# Reading an Interface: A Designed Binder on a Bacterial EndoU Domain

The target is a bacterial EndoU nuclease domain-containing protein from Bacillota; domains of this family typically cut RNA. The binder is a 63-residue miniprotein made of three helices.

The target's sequence: MLGGALDLTGAGGAKLDKTLMKELAESGVKYNADDVVMITKTVDGKLLWLEKGNASSGLKHIVDGHAVHFADKGITDIPSLLNKVLNTTPIKTGSSAKGLYADYLINGIKYRVAYGTNGYIVSFYPID

The starting binder's sequence: QPIEELDFDELNLALGEAVAEAMSGKKPSKRAIRTIKLYVKRYPDGWEMYLRNNPGVDVDVNQ

In the starting design, the first and third helices and the loop after the third helix make the contacts. On helix 1, the binder's Phe8 lies against the target's Ser56 and His61, while Asp9 hydrogen-bonds to His61, His66 and Ser123. Further along, Leu13 rests on Tyr101 and Arg112, and Val19 and Met23 cover Lys98. On helix 3, the binder's Arg52 forms a salt bridge with the target's Glu51, and Asn53 hydrogen-bonds with Thr117 and Asn118. Val57, in the final loop, also leans on Lys98.

The structures and the effects described here all come from computer modelling of the complex, and no experiment has confirmed them.

Each step below edits the template, meaning the best design so far. Try to guess each answer before reading on.

## Step 1: positions 17 and 20

What happens when asparagine takes the place of Glu17 and leucine the place of Ala20, both on helix 1? In the template, the binder's Glu17 only grazes the target's Ser95 and Ser96, and the small Ala20 sits against Ala97.

Predicted affinity is lower, so the template stays as it is. The model gives no reliable placement for this variant, so its new contacts cannot be read. One possible reason is that leucine is too bulky for the space alanine fills, but the two edits came together and neither can be blamed alone.

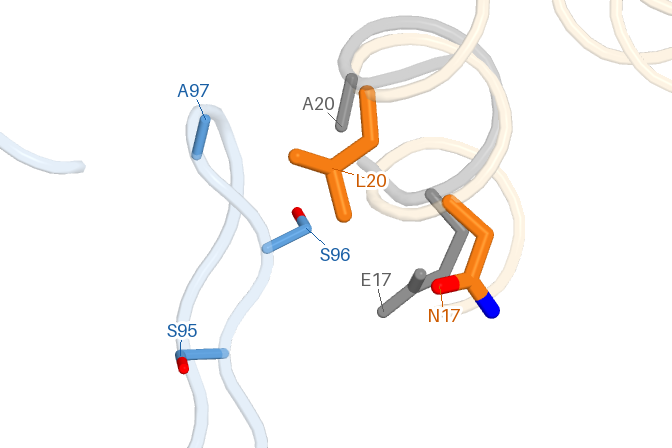
Asparagine in place of Glu17 and leucine in place of Ala20, laid onto the earlier design's pose, with the old side chains gray, the new ones orange and the target's Ser95, Ser96 and Ala97 blue. These views use one predicted model apiece and draw its polar contacts as dashes; the text goes by what most predictions agree on, which may be fewer bonds.

## Step 2: position 12

What does tyrosine do in place of Asn12, in the middle of helix 1? The asparagine makes only slight contact with the target's Ala114 and Val122.

Predicted affinity is higher, and Tyr12 joins the template. The new side chain lies firmly against both Ala114 and Val122. A likely reason is that a large aromatic ring covers these apolar residues better than a short polar amide can.

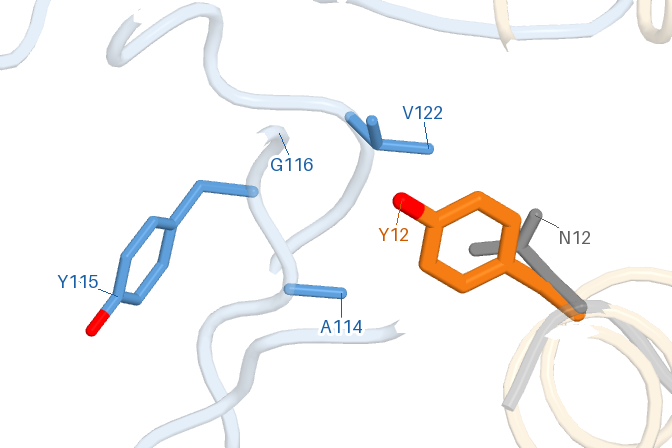
Tyrosine in place of Asn12, with the target's Ala114, Tyr115, Gly116 and Val122.

## Step 3: position 53

How does the interface respond to aspartate in place of Asn53, near the end of helix 3? This asparagine is well connected: its backbone hydrogen-bonds with the target's Thr117 and Asn118, its side chain bonds to Asn118, and it rests against Asn118 and Tyr120.

Predicted affinity is much lower, and Asn53 stays. Yet the modelled hydrogen bonds all survive, and only the packing against Asn118 disappears. Those contacts don't explain so large a drop. The main chemical change is a new negative charge, which may be poorly tolerated here.

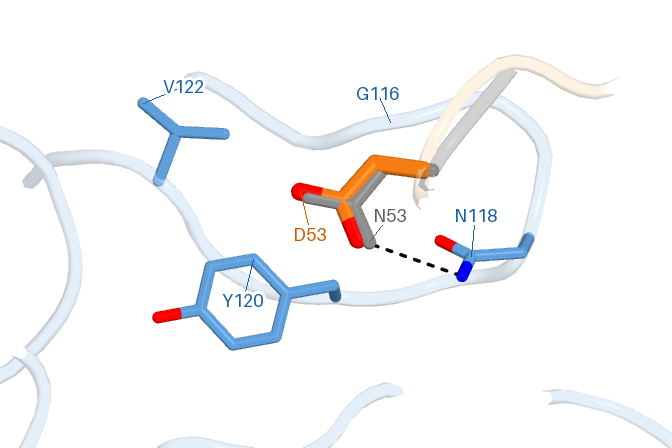
Aspartate in place of Asn53, with the target's Gly116, Asn118, Tyr120 and Val122.

## Step 4: position 57

Can lysine stand in for Val57, in the loop after helix 3? The valine rests against the target's Lys98.

With this edit, predicted affinity is much lower, and the template keeps Val57. The new lysine still lies along Lys98, but two positive charges now sit close together. Their repulsion is the probable cost.

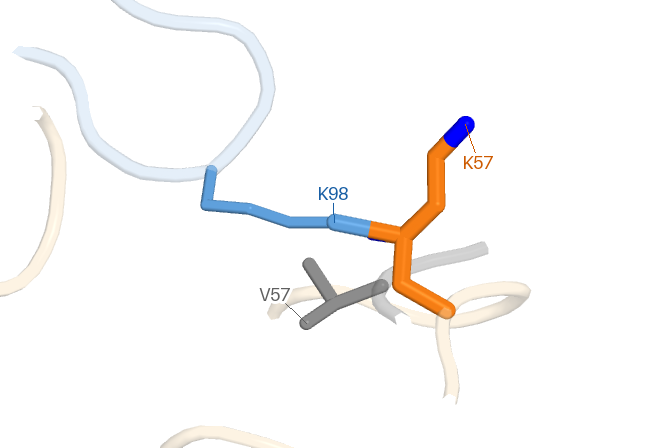
Lysine in place of Val57, with the target's Lys98.

## Step 5: positions 16 and 43

What follows from threonine in place of Gly16 on helix 1, together with phenylalanine in place of Tyr43, in the loop before helix 3? The backbone of Gly16 hydrogen-bonds to the target's Ser96, whereas Tyr43 has no lasting contact with the target.

Predicted affinity is essentially unchanged, and neither edit is carried forward. Thr16 gives up the hydrogen bond to Ser96 and rests against Gly99 instead, while Phe43 remains out of contact. The loss and the gain at position 16 may roughly cancel, though the pair of edits cannot be separated.

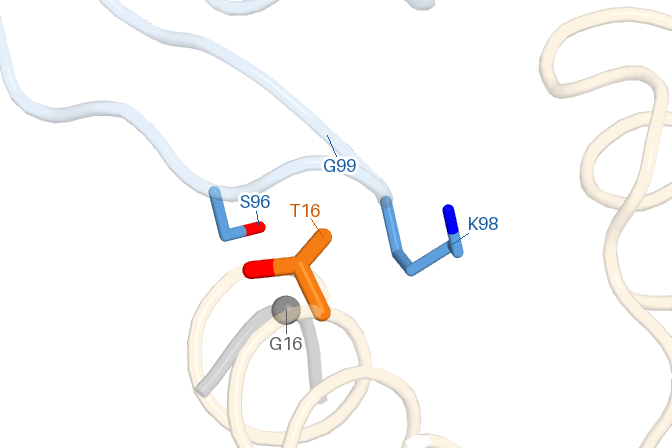
Threonine in place of Gly16, with the target's Ser96, Lys98 and Gly99.

## Step 6: position 19

Does glutamine serve as well as Val19 on helix 1? The valine sits against the target's Lys98.

Predicted affinity is lower, so Val19 is kept. Glutamine makes only glancing contact with Lys98. Valine's compact, apolar side chain probably suits the carbon chain of that lysine better than a flexible polar one.

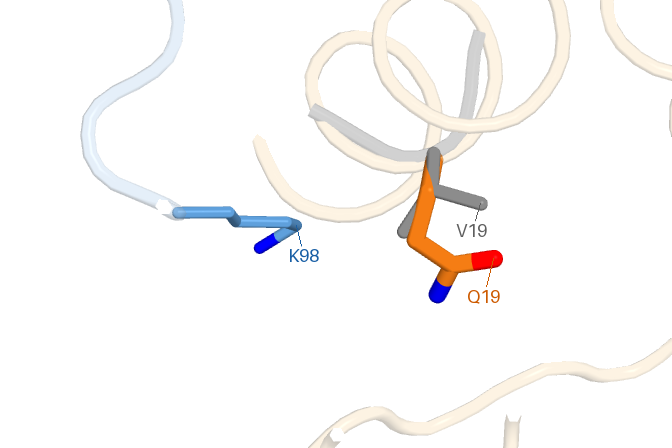
Glutamine in place of Val19, with the target's Lys98.

## Step 7: position 52

What changes with leucine in place of Arg52 on helix 3? The arginine lies over the target's Lys30 and forms a salt bridge with Glu51.

The model returns a lower predicted affinity, and Arg52 remains in the template. Leucine still covers Lys30 but has no charge to pair with Glu51. Loss of the salt bridge is the natural explanation.

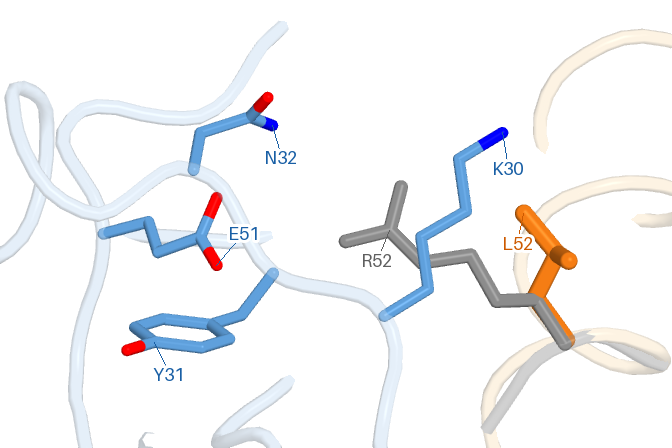
Leucine in place of Arg52, with the target's Lys30, Tyr31, Asn32 and Glu51.

## Step 8: position 17

Step 1 changed Glu17 in company. What does glutamine do there alone? The glutamate just brushes the target's Ser96.

Predicted affinity is lower, and Glu17 stays. Glutamine brushes Ser96 in the same way, and the neighboring Ala20 even settles against Ala97. The contacts therefore don't explain the result. Since the two side chains are nearly the same size, the lost negative charge is the likeliest difference to matter.

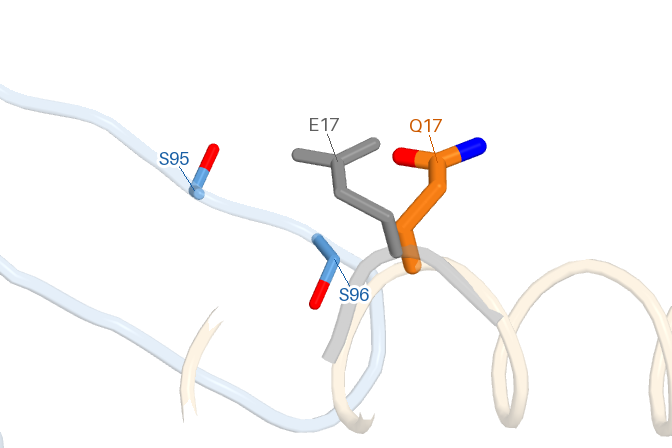
Glutamine in place of Glu17, with the target's Ser95 and Ser96.

## Step 9: position 8

How does glutamine compare with Phe8, at the start of helix 1? In the template, the phenylalanine lies against the target's Ser56, His61 and Val122.

Predicted affinity is higher, and Gln8 enters the template. It hydrogen-bonds to Ser56 and keeps its contact with His61. Nearby, the binder's Asp45 and the backbone of Gly46 also hydrogen-bond to Ser56. A polar side chain seems a better match than an aromatic ring for this polar patch.

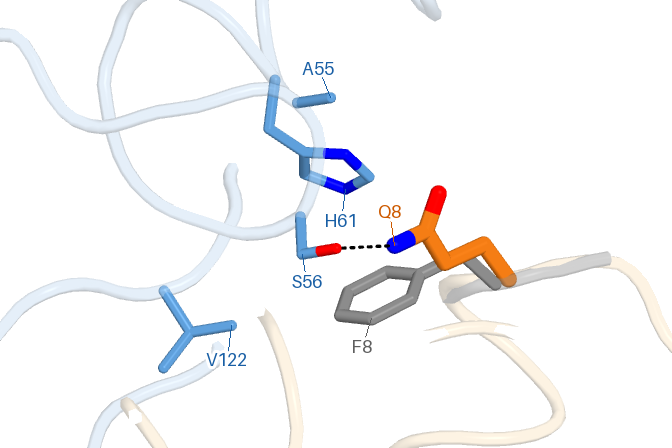
Glutamine in place of Phe8, with the target's Ala55, Ser56, His61 and Val122.

## Step 10: positions 8 and 9

What if asparagine replaces both Gln8 and Asp9? Gln8 hydrogen-bonds to the target's Ser56 and rests on His61. Asp9 hydrogen-bonds to His61, His66 and Ser123 and lies against Tyr125.

Predicted affinity is much lower, and both original residues stay. Asn8 loses Ser56 and only skims His61; Asn9 loses its bond to His61 but keeps those to His66 and Ser123. Around them, the binder's Asp45 and Gly46 let go of Ser56, and the backbone of Asn53 drops one of its bonds to Thr117. Tyr43 moves against Ala55 and Ser56, and the backbone of Arg52 bonds to Asn118, without making up the difference. The shorter side chain at 8 and the missing charge at 9 may both contribute, but this step cannot divide the cost.

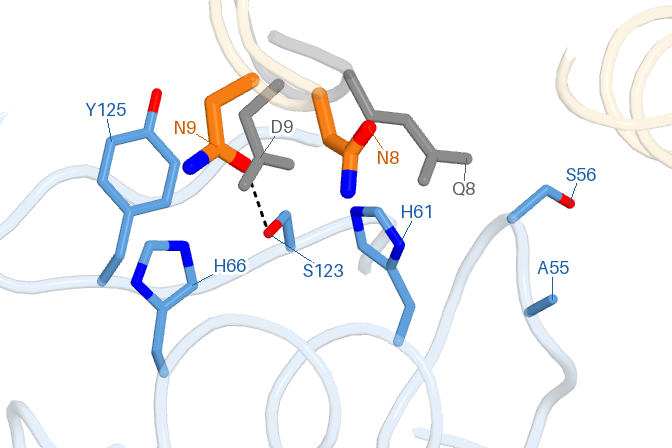
Asparagine in place of Gln8 and of Asp9, with the target's Ala55, Ser56, His61, His66, Ser123 and Tyr125.

## Step 11: positions 12 and 53

What do tryptophan in place of Tyr12 and arginine in place of Asn53 do together? Tyr12 covers the target's Ala114 and Val122. Asn53 holds Thr117 and Asn118 through its backbone and rests on Tyr120.

Predicted affinity is much lower, and neither edit is kept. Many new contacts appear, all the same: Trp12 reaches Gly99, Ala114, Tyr115, Gly116 and Val122, while Arg53 pairs with Glu51 and hydrogen-bonds to the backbone of Lys30. In exchange, the backbone bonds to Thr117 and Asn118 vanish, and the binder's Leu13, Met49 and Arg52 each lose some packing. The new contacts probably don't repay those losses, and which edit causes them stays open.

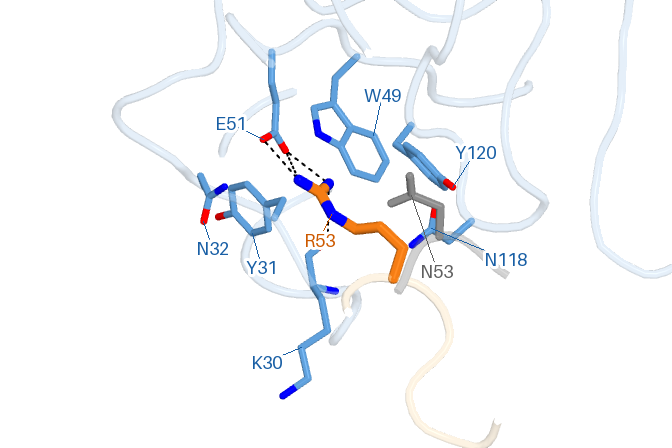
Arginine in place of Asn53, with the target's Lys30, Tyr31, Asn32, Trp49, Glu51, Asn118 and Tyr120.

## Step 12: positions 7 and 20

What is the effect of serine in place of Asp7, in the loop before helix 1, combined with glutamate in place of Ala20? Asp7 has no stable contact with the target, and Ala20 lightly touches Ser96 and Ala97.

Predicted affinity is higher, and both edits enter the template. Ser7 still stands clear of the target, and Glu20 makes only light contact with Ser95, Ser96 and Ala97. The contacts say little about why. A negative charge in the neighborhood of the target's Lys98 may help, but the edits are not tested apart.

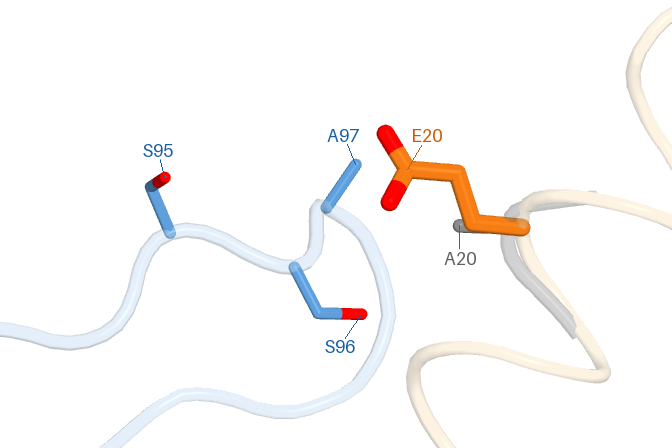
Glutamate in place of Ala20, with the target's Ser95, Ser96 and Ala97.

## Step 13: positions 13 and 17

Can helix 1 accept lysine in place of Leu13 and methionine in place of Glu17? Leu13 rests against the target's Tyr101 and Arg112, and Glu17 touches Ser96 lightly.

Much lower predicted affinity is the result, and the template is unchanged. The variant has no dependable modelled pose, so no new contacts can be described. Lysine would bring a positive charge toward Arg112, a plausible source of trouble, although the edit at 17 may share the blame.

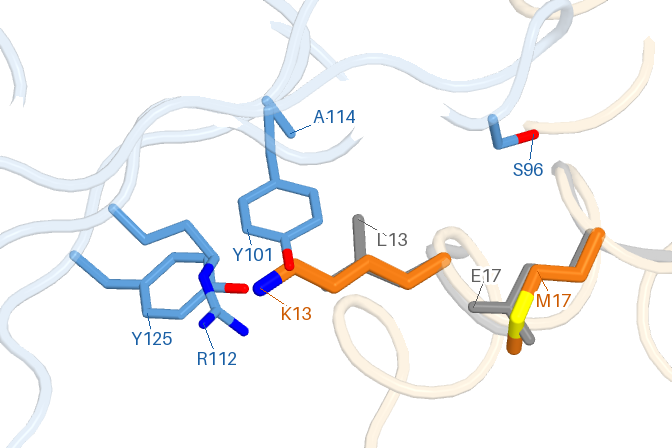
Lysine in place of Leu13 and methionine in place of Glu17, laid onto the earlier design's pose, with the target's Ser96, Tyr101, Arg112, Ala114 and Tyr125.

## Step 14: position 8

The template has changed since step 9. What does phenylalanine do now in place of Gln8? The glutamine hydrogen-bonds to the target's Ser56 and rests on His61.

Predicted affinity is much lower, and Gln8 stays. Phe8 lies against both Ser56 and His61 but cannot hydrogen-bond through its side chain, and the binder's Asp45 also loses its bond to Ser56. As in step 9, the polar residue appears to fit Ser56 better.

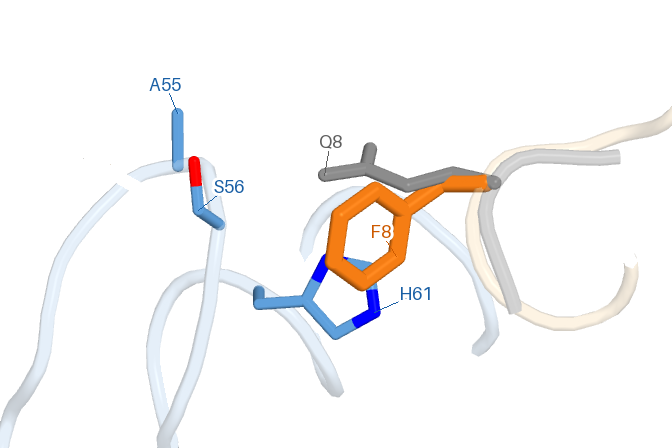
Phenylalanine in place of Gln8, with the target's Ala55, Ser56 and His61.

## Step 15: position 9

What does serine do in place of Asp9, with nothing else altered? The aspartate hydrogen-bonds to the target's His61, His66 and Ser123 and lies against Tyr125.

Predicted affinity is much lower, and Asp9 is retained. The model cannot place this variant with confidence. Serine is shorter and uncharged, so it probably cannot hold the same set of partners.

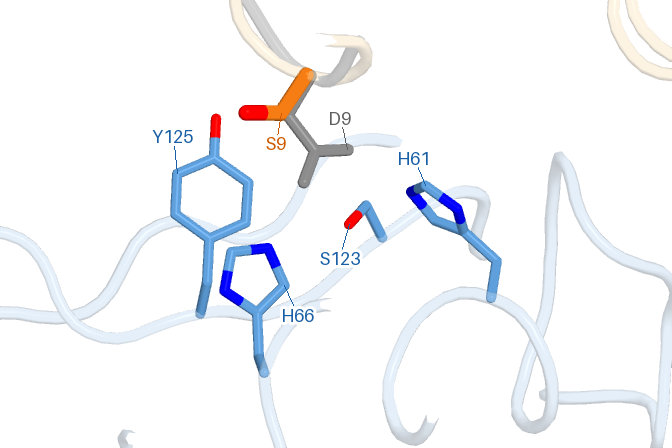
Serine in place of Asp9, laid onto the earlier design's pose, with the target's His61, His66, Ser123 and Tyr125.

## Step 16: positions 20 and 43

How does the template take leucine in place of both Glu20 and Tyr43? Glu20 lightly touches the target's Ser95, Ser96 and Ala97, and Tyr43 grazes Ser56.

Predicted affinity is much lower, and both residues stay. Again the pose is too uncertain to read. Both edits put an apolar side chain near polar serines, which may be a poor match, but their separate effects are unknown.

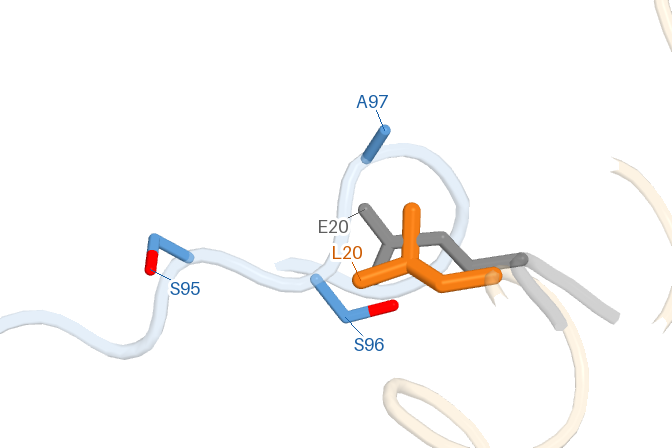
Leucine in place of Glu20, laid onto the earlier design's pose, with the target's Ser95, Ser96 and Ala97.

## Step 17: position 12

Can histidine do the work of Tyr12? The tyrosine covers the target's Ala114 and Val122.

Predicted affinity is about the same, and the template keeps Tyr12. His12 still rests on Val122 but leaves Ala114, and the binder's Asp45 loses its bond to Ser56. Those losses would suggest a drop that the prediction does not show. Histidine's ring, smaller but still flat and aromatic, may preserve enough of the contact.

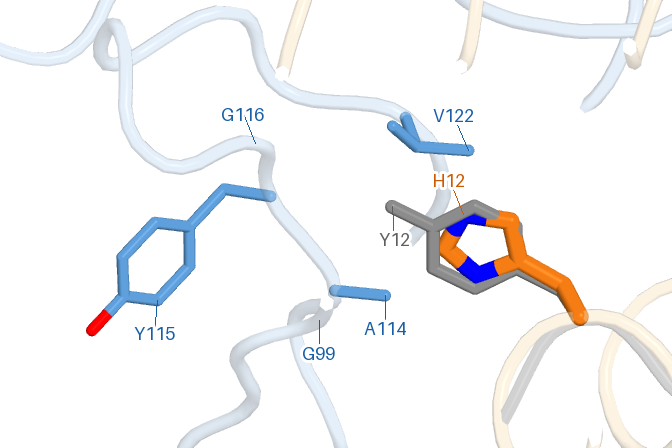
Histidine in place of Tyr12, with the target's Gly99, Ala114, Tyr115, Gly116 and Val122.

## Step 18: position 54

What does histidine bring in place of Asn54, in the loop just after helix 3? The asparagine side chain hydrogen-bonds to the backbone of the target's Thr117.

Predicted affinity is lower, and Asn54 stays. His54 lies against Gly116 and Thr117, Tyr12 gains a bond to the backbone of Tyr115, and Asn53 settles on Asn118. However, the binder's Tyr50 loses its bond to the backbone of Lys98. The bulkier ring may disturb its surroundings enough to outweigh what it gains.

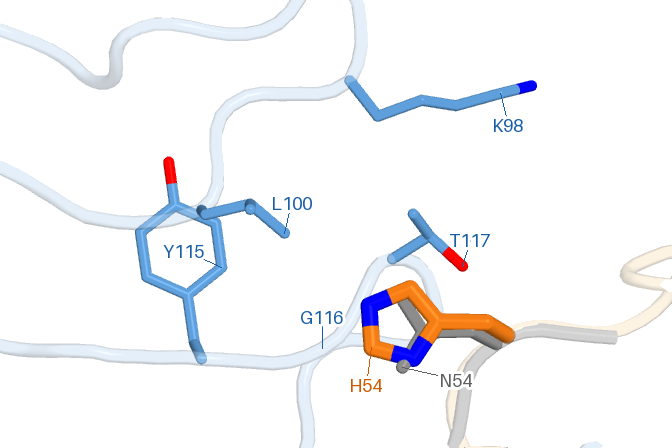
Histidine in place of Asn54, with the target's Lys98, Leu100, Tyr115, Gly116 and Thr117.

## Step 19: positions 20 and 54

What do aspartate in place of Glu20 and threonine in place of Asn54 do as a pair? Glu20 touches the target's Ser95, Ser96 and Ala97 lightly, and Asn54 hydrogen-bonds to the backbone of Thr117.

Predicted affinity is higher, and both edits enter the template. Asp20 hydrogen-bonds to Ser96 and to the backbone of Ala97 and Lys98, and it rests against all three. Thr54 gives up Thr117 and leans on Lys98, while the binder's Asn53 packs against Asn118. The shorter acid seems better sized for this spot, though threonine may contribute too.

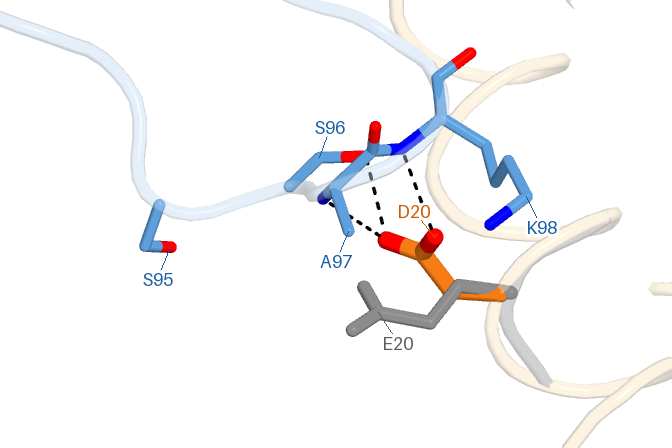
Aspartate in place of Glu20, with the target's Ser95, Ser96, Ala97 and Lys98.

## The design that results

The template after step 19 is the best design overall, with a predicted affinity much higher than the starting design's. It carries Ser7, Gln8, Tyr12, Asp20 and Thr54.

The final binder's sequence: QPIEELSQDELYLALGEAVDEAMSGKKPSKRAIRTIKLYVKRYPDGWEMYLRNTPGVDVDVNQ

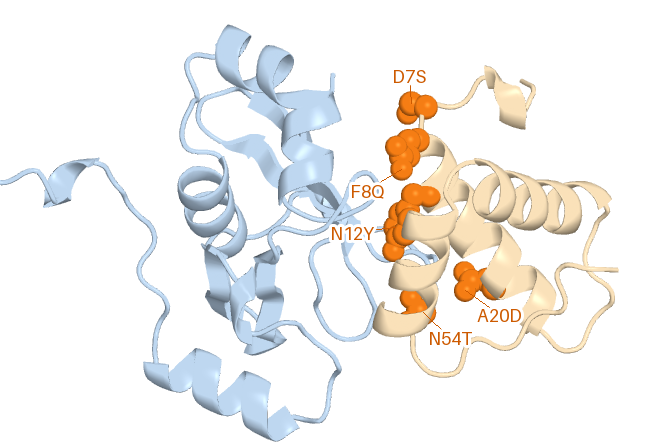
The whole final complex, with the target pale blue, the binder pale orange and the side chains that differ from the start shown as orange spheres.

## What this target wants from a binder

The predictions favor a first helix that changes character along its length. At position 8 they prefer a polar glutamine to phenylalanine, in two separate tests, beside the target's Ser56 and His61. At position 9 they favor aspartate, facing His61, His66 and Ser123: serine alone costs a great deal, and asparagine falls too, though only alongside another edit. Position 12 wants an aromatic ring against Ala114 and Val122. Tyrosine beats asparagine and histidine about equals it, while tryptophan remains unresolved because it was tried only with a second edit.

Around the target's Lys98, the predictions favor compact apolar side chains at 19 and 57, and a second lysine at 57 is strongly disfavored. A short acid at 20 looks best, reaching Ser96 and the nearby backbone, but every edit there came with a partner. Glutamate at 17 is worth keeping, even though its contacts don't show why. Leucine at 13 probably belongs against Tyr101 and Arg112, with the caution that its only replacement was also paired.

On the third helix, arginine at 52 suits Glu51, and asparagine at 53 suits Thr117, Asn118 and Tyr120; aspartate there is costly by itself. At 54, histidine does worse than asparagine, and threonine is promising but untested alone. The binder's Met23, Met49 and Tyr50 also touch the target, but no step varies them, so their importance is open.

What to avoid, then, is positive charge beside Lys98, an aromatic ring at position 8, and the loss of the charged partners at 9 and 52. Step 11 adds a broader caution: more contacts do not guarantee higher predicted affinity when established hydrogen bonds are lost along the way.